Engineer: The surface this binder covers is a set of strands and their flanking loops on a peptidase M23 domain-containing protein.

The target sequence is: MNHLNVPFDHKLLRWAAVVTFLLSGLFAGPARAQYGLNPTPDTLTQSVLIHPPIDATGEGLSLATSEHTYKPHLRLGDQLGRDFGVEKLQEDGIARPYTPGTRGKQNEDWYGWRRDVLAPFEATVVRVTEPDTTNQPGTMNREAQPGFIVFETDDASLVYAHVREIEVEKGDTVQPGDVVAKVGNNGNSRAPHVHIGAWTGEGSLGGSKTGGTPLQIQVDLYASERK

The starting design, a 79-residue minibinder, is: MAEKITAVRRILRRNRIPGLDDAAIDRALDRGDLRRVMEILAPYGVRLVVFDPDDPDDDDPDGYPDAARYVRLLIRFRR

Backbone model:
């Protein structure tokens, strides 16, 4: 801590907010997201392949996934990241993320809430952080510590964010498909889901673009169905 | 429309589907034929939800972070 007339007495929140911003994943930027307008640079072609990260097995359930667009200022863990959730096919033929009639106002209304989160590949757990609080759907708490797990292989690091009830510790090894947590809703998150980001090189989660290279994330859709 | 096609092509390449005819998908996308893409995907239990980025009423009501504003992939597992 700097002591020479730095406003840290009430502003430890500013330092924590910087850390939270670096660790929260999709921190709200001032600019609107652009639909597919920012092509991924030619130098960001490397990828990792993961097991489906949420157990979406069950009648009518689907794993839902979307990708973040490339933005030059995104940090490791957010750049080239993907979001995952669960939707259920309704009688009208439309898949929805929460029970009809509830308007999704409670986490328990969402089909993804507290479903099992599954390890991405054979890896070592190198970091675990439990969430401070749980968000109400439709709200965010950018200042709160999110729940996350960082996995590491010889070739890559990967984060699962917004999780809860984490079942692994730093130093544990995991196999693809092992249950490691439950789907949560915490930190910079408005609904039950898991955010995933990956990188290689000397960088760390939330670090600037120096020292590390973001990786594209591919999903092995049939990994859970082998055997 | 071009932005939608780009987003669809990207997300399909990020989700490995063994046996999928990638060339047929690419040909359909080159024509902007999303109906054909969805027909090719259906036997694999894969559906696309595609939003119009220029339609202010075409929102994502489920509250997922911004990523669902143009393309969402839905995968049904048979277990």

How do they meet?

Analyst: The binder's second strand pairs with the backbone of target L63 and T65, while the end of its first helix and the following loop lie against target R82, V219 and L221. Every structure and binding change here is a computational prediction, not an observation.

Engineer: Each trial makes a swap in the incumbent, the best design so far. What does R16G do?

Analyst: Binder R16, in the loop after the first helix, forms a backbone hydrogen bond with target V219 and a salt bridge with D220, near the like-charged R226. The swap is expected to hurt, so the starting design stays. No reliable pose emerges, but glycine may loosen a loop that needs to hold its backbone in place.

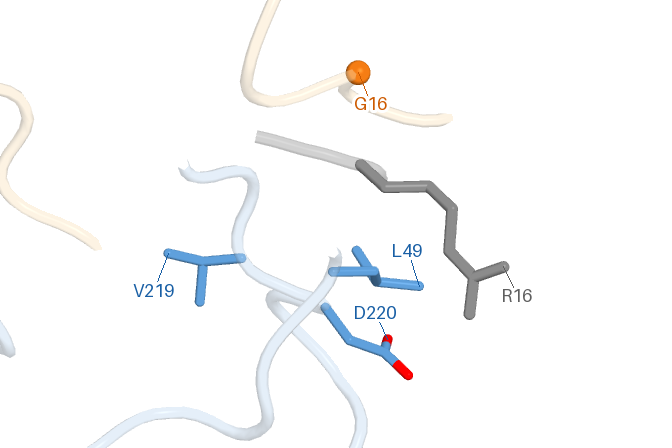
R16G, with the old side chain gray, the new residue orange and target L49, V219 and D220 blue. Dashes in these pictures mark polar contacts in a single prediction; some don't hold up in repeat predictions, and the text doesn't count them.

Engineer: And N15W, next door?

Analyst: Binder N15 hydrogen-bonds to target R82 and rests against L221. Tryptophan is expected to hurt and is dropped. The binder cannot be placed with confidence, so crowding by the large ring is only a possible explanation.

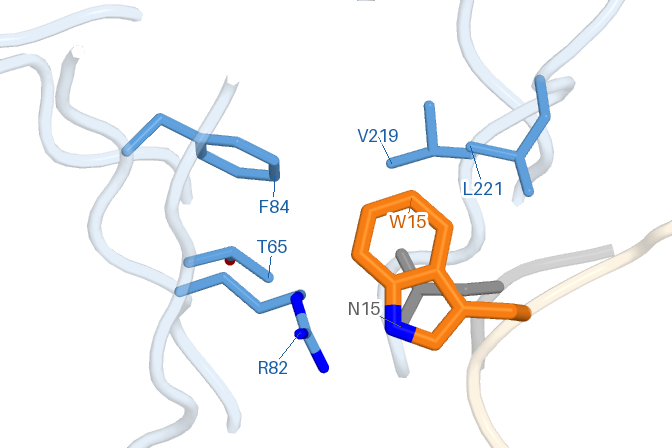
N15W beside target T65, R82, F84, V219 and L221.

Engineer: What about the smaller N15I?

Analyst: Starting from the same contacts with target R82 and L221, this swap is also expected to hurt, and asparagine stays. The pose is again uncertain. Isoleucine's side chain cannot hydrogen-bond, and its branching may suit this loop poorly.

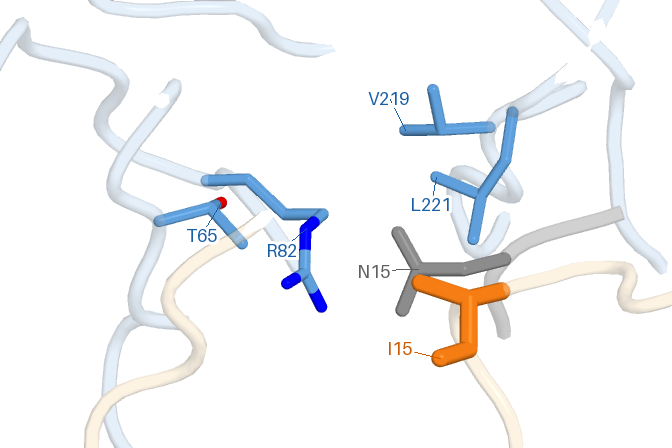
N15I near target T65, R82, V219 and L221.

Engineer: What happens with P65G, in the long loop between the binder's strands?

Analyst: The proline only grazes target R190. Replacing it is expected to make little difference, so the incumbent holds. The binder shifts and glycine finds no lasting partner, suggesting that the proline contributes little at this stage.

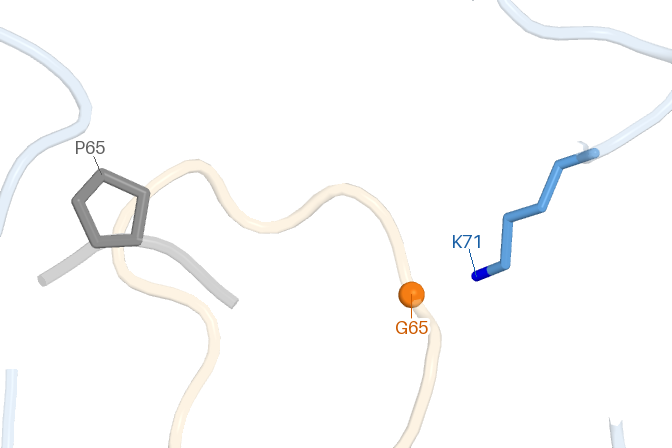
P65G near target K71, with the old binder laid onto the new pose.

Engineer: How about E3D, in the first helix?

Analyst: Binder E3 lies against target L37. The swap is expected to neither help nor hurt, and is not kept. Aspartate still reaches L37, although binder R72 leaves target A64 as the pose moves. Either acid seems adequate here.

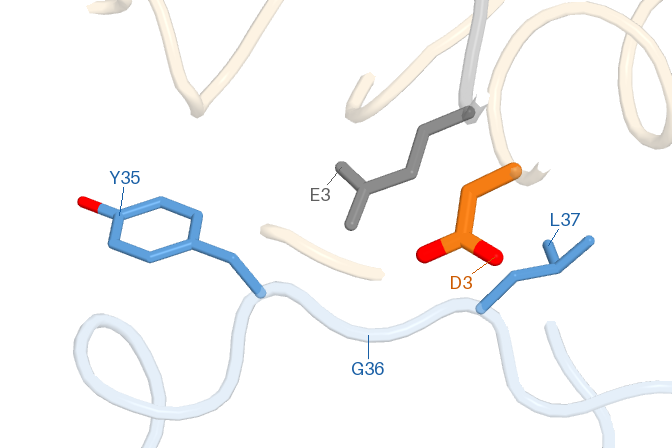
E3D alongside target Y35, G36 and L37.

Engineer: And R47Y, on the first strand?

Analyst: Binder R47 hydrogen-bonds to the backbone of target G93. Predicted binding stays about level, and arginine remains. Tyrosine merely brushes target S62 and A95. Elsewhere, hydrogen bonds appear to target Q218 and Y98, while one to E225 and some packing disappear, so gains and losses may cancel.

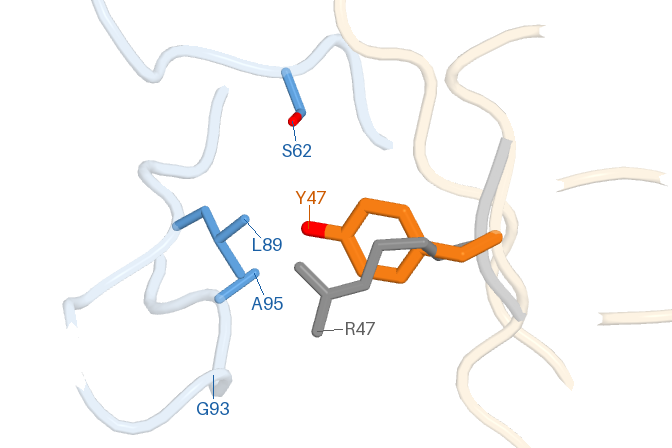
R47Y among target S62, L89, G93 and A95.

Engineer: What does I75H do on the second strand?

Analyst: Binder I75 pairs its backbone with target L63 and leans on L221. Histidine is expected to help, and this design becomes the incumbent. Both contacts persist, while the pose adjusts and binder F77 trades target L221 for T57. A more polar ring may suit this spot, but the contacts do not clearly explain the gain.

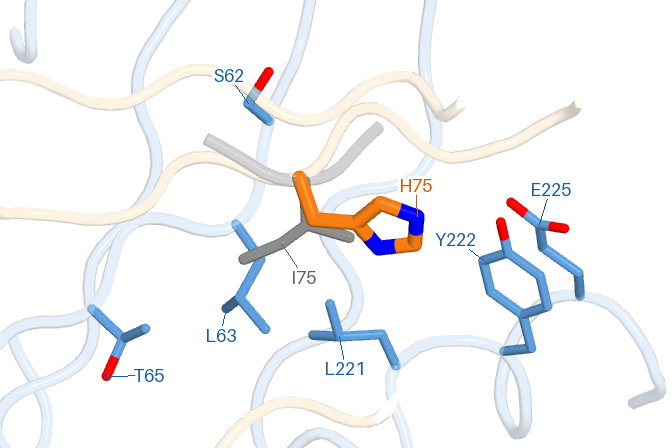
I75H with target L63, T65, L221 and Y222.

Engineer: With H75 in place, how does R16W fare?

Analyst: In this incumbent, binder R16 makes just its backbone bond to target V219. The swap is expected to hurt and is set aside. Tryptophan keeps that bond and adds packing against target L49 and D220, but the binder moves. Accommodating the ring may cost more than its contacts return.

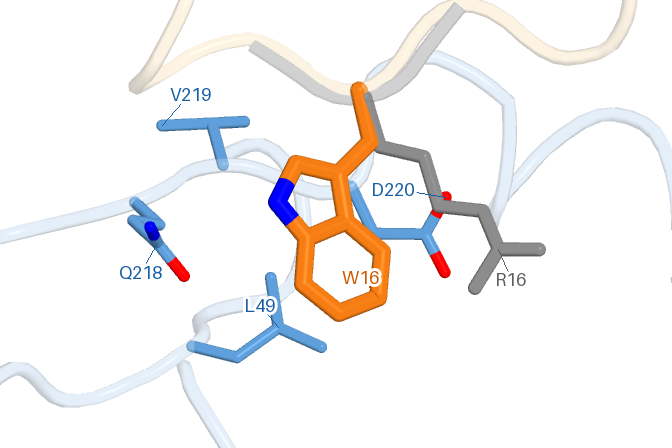
R16W beside target L49, Q218, V219 and D220.

Engineer: What about D62Y, in the long loop?

Analyst: Binder D62 has only a glancing contact with target R190. The expected effect is neutral, so aspartate stays. Tyrosine settles against target G85, P97, W110 and H193 and hydrogen-bonds to E87, while binder R14 loses its bond to target Q216. The contacts leave unclear why so much new packing brings no benefit.

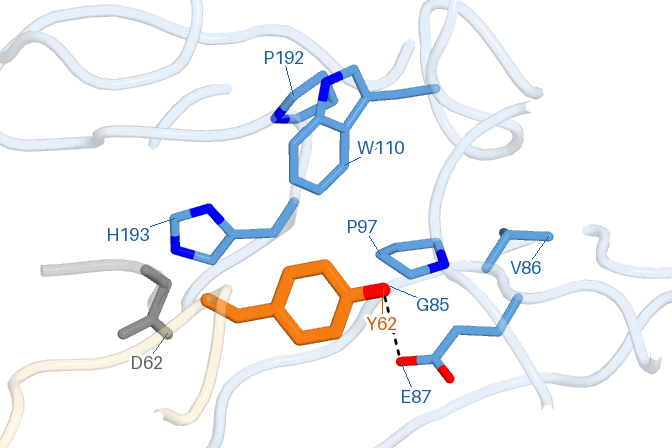
D62Y among target G85, E87, P97, W110 and H193.

Engineer: And D66L, farther along that loop?

Analyst: Binder D66 skims target H68, T69 and K71. Leucine is expected to help, and joins H75 in the incumbent. In a shifted pose it lies across target A64, T65, S66, D83 and F84, and binder Y64 gains a hydrogen bond to target E87. A nonpolar side chain can probably cover this strand surface without the cost of stripping water from a charge.

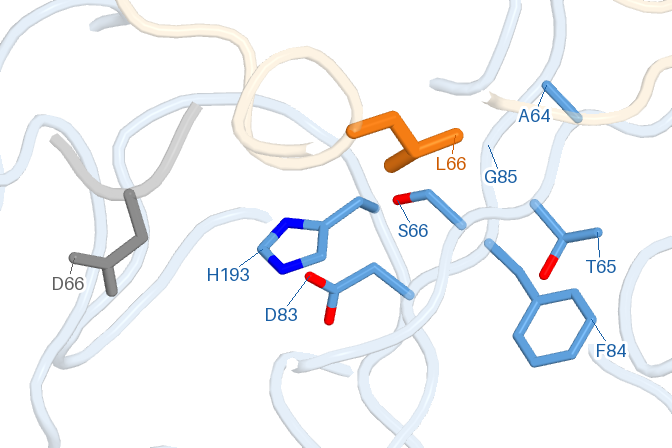
D66L with target A64, T65, S66, D83 and F84, the old binder laid onto the new pose.

Engineer: What comes of F77P, just past the second strand?

Analyst: Binder F77 touches target P52, A56, T57 and E225. This swap is expected to help, so it is carried forward with H75 and L66. Proline touches only A56 and T57, but neighbouring binder R78 gains a salt bridge to target E225. Proline's restricted backbone may orient the tail for that pairing.

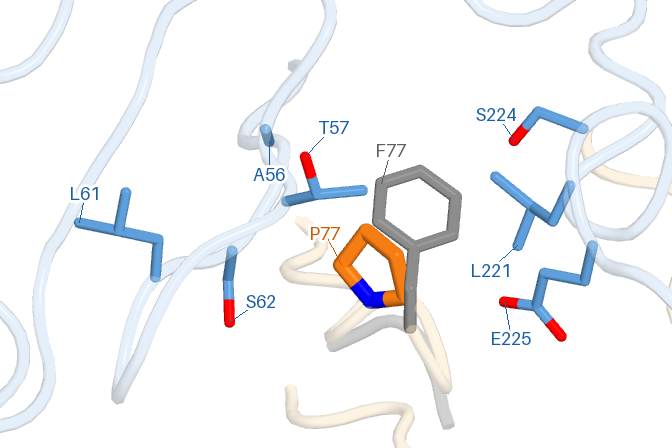
F77P near target A56, T57, L221 and E225.

Engineer: What if position 66 gets smaller, with L66A?

Analyst: Binder L66 covers target A64 through S66, plus D83 and F84. Trimming it is expected to hurt, so leucine stays. Alanine makes no consistent contact, and binder Y64 and P65 lose their packing against target E87 and H193, respectively. A methyl group is probably too short to anchor the loop.

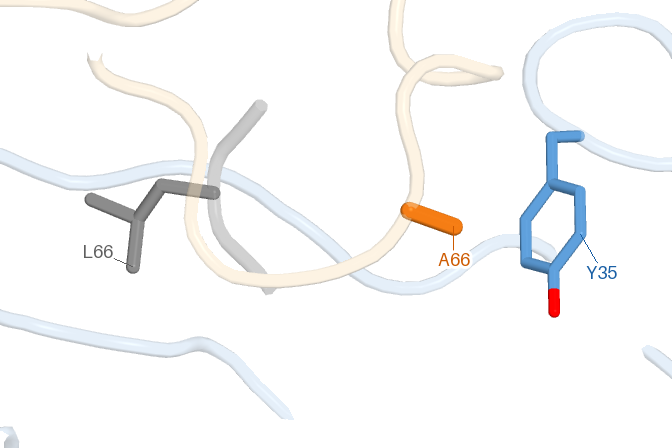
L66A with target Y35, the old binder laid onto the new pose.

Engineer: How does R16V compare with the incumbent?

Analyst: Binder R16 now rests on target L49 and makes backbone bonds with V219 and L221. Valine is expected to leave binding much the same, and is not adopted. It loses the L49 contact but keeps both bonds. Taken with glycine and tryptophan, this suggests that a well-seated backbone matters more here than charge.

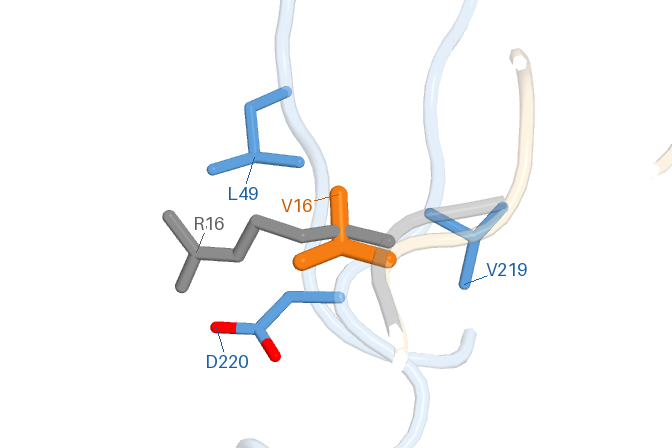
R16V next to target L49, V219 and D220.

Engineer: And R72Q, on the second strand?

Analyst: Binder R72 lies against target E87 and forms a salt bridge with it. Glutamine is expected to hurt, so arginine is retained. The new side chain hydrogen-bonds to E87 and touches target A64, while binder L66 slips off target T65 and S66. The charge pair likely helps both directly and by steadying the pose.

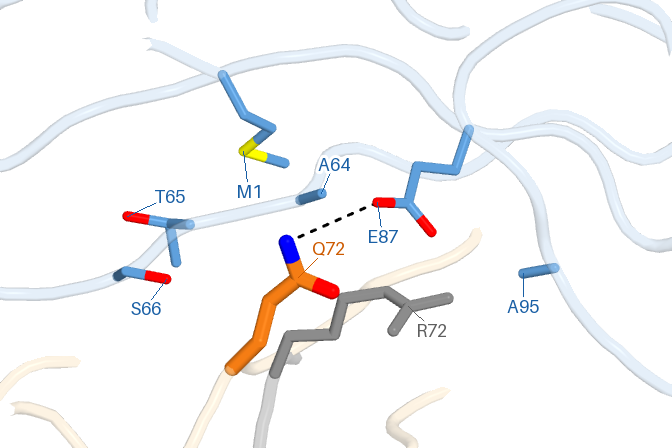
R72Q with target A64, T65, S66 and E87.

Engineer: What about the same swap nearer the tail, R76Q?

Analyst: Binder R76 scarcely reaches target L61, S62 and E225. No real change is expected, and the incumbent stands. Glutamine is just as loosely associated with target G60, L61 and S62, so neither side chain seems to bear much load.

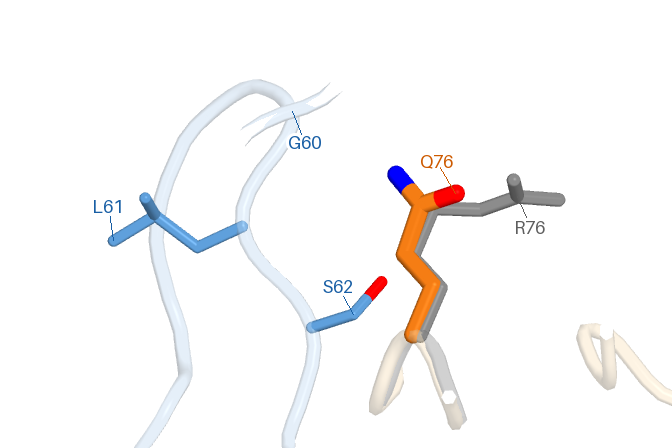
R76Q near target G60, L61 and S62.

Engineer: How does L66P do?

Analyst: Binder L66 spans the target patch of A64, T65, S66, D83 and F84. Proline is expected to hurt and is not kept. It reaches only S66, and binder Y64 loses its hold on target E87. Being nonpolar is apparently not enough, since proline lacks leucine's reach and may bend the loop.

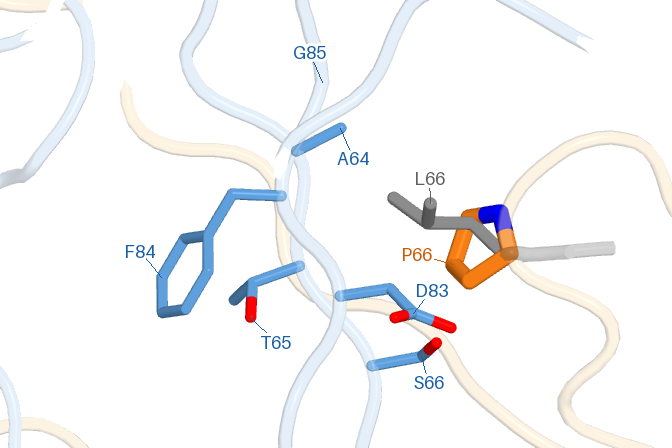
L66P beside target A64, T65, S66, D83 and F84.

Engineer: And N15Y?

Analyst: Binder N15 still hydrogen-bonds to target R82 and touches L221. Tyrosine is expected to hurt badly, so asparagine remains. The new residue keeps both contacts and adds target T65 and V219, yet the backbone bonds from binder R14 to target R82 and from binder R16 to target L221 are lost. The positive charges of R14 and R82 also draw close. The ring probably pries the loop out of position.

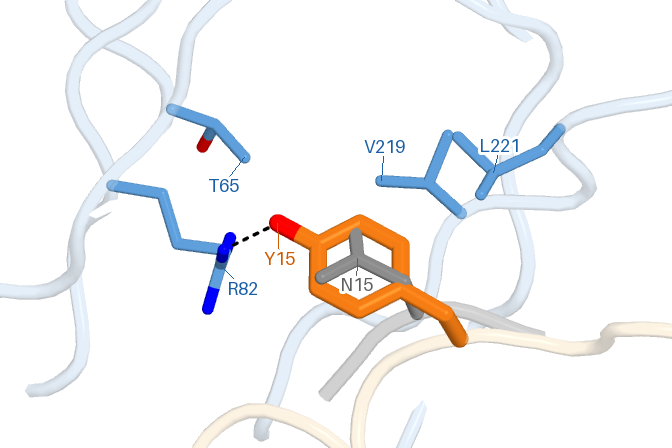
N15Y among target T65, R82, V219 and L221.

Engineer: Which design comes out best overall?

Analyst: The one carrying D66L+I75H+F77P. It is predicted to bind far better than the start, with a confidently modelled interface.

Its sequence is: MAEKITAVRRILRRNRIPGLDDAAIDRALDRGDLRRVMEILAPYGVRLVVFDPDDPDDDDPDGYPLAARYVRLLHRPRR

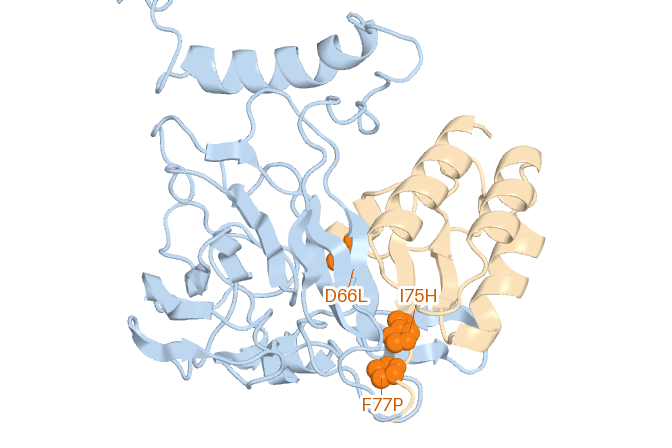
The final complex, with the target pale blue, the binder pale orange and the side chains from D66L+I75H+F77P as orange spheres.

Engineer: So what does this target want from a binder?

Analyst: The predictions favor backbone pairing in two places: binder L73 and H75 with target T65 and L63, and binder R14 and R16 with the target stretch from V219 to L221. Within those binder segments, they prefer histidine over isoleucine at 75, compact, polar asparagine at 15, and either arginine or valine at 16.

Around that framework, they favor a nonpolar side chain with leucine's reach at binder position 66, a positive charge at 72 facing target E87, and proline at 77, with binder R78 pairing with target E225. The swaps tried at binder positions 3, 47, 62, 65 and 76 make little predicted difference.

They disfavor aromatic rings or isoleucine at binder position 15, glycine or tryptophan at 16, aspartate, alanine or proline at 66, and glutamine at 72. Extra contacts alone do not promise better predicted binding, especially when they come at the expense of backbone hydrogen bonds.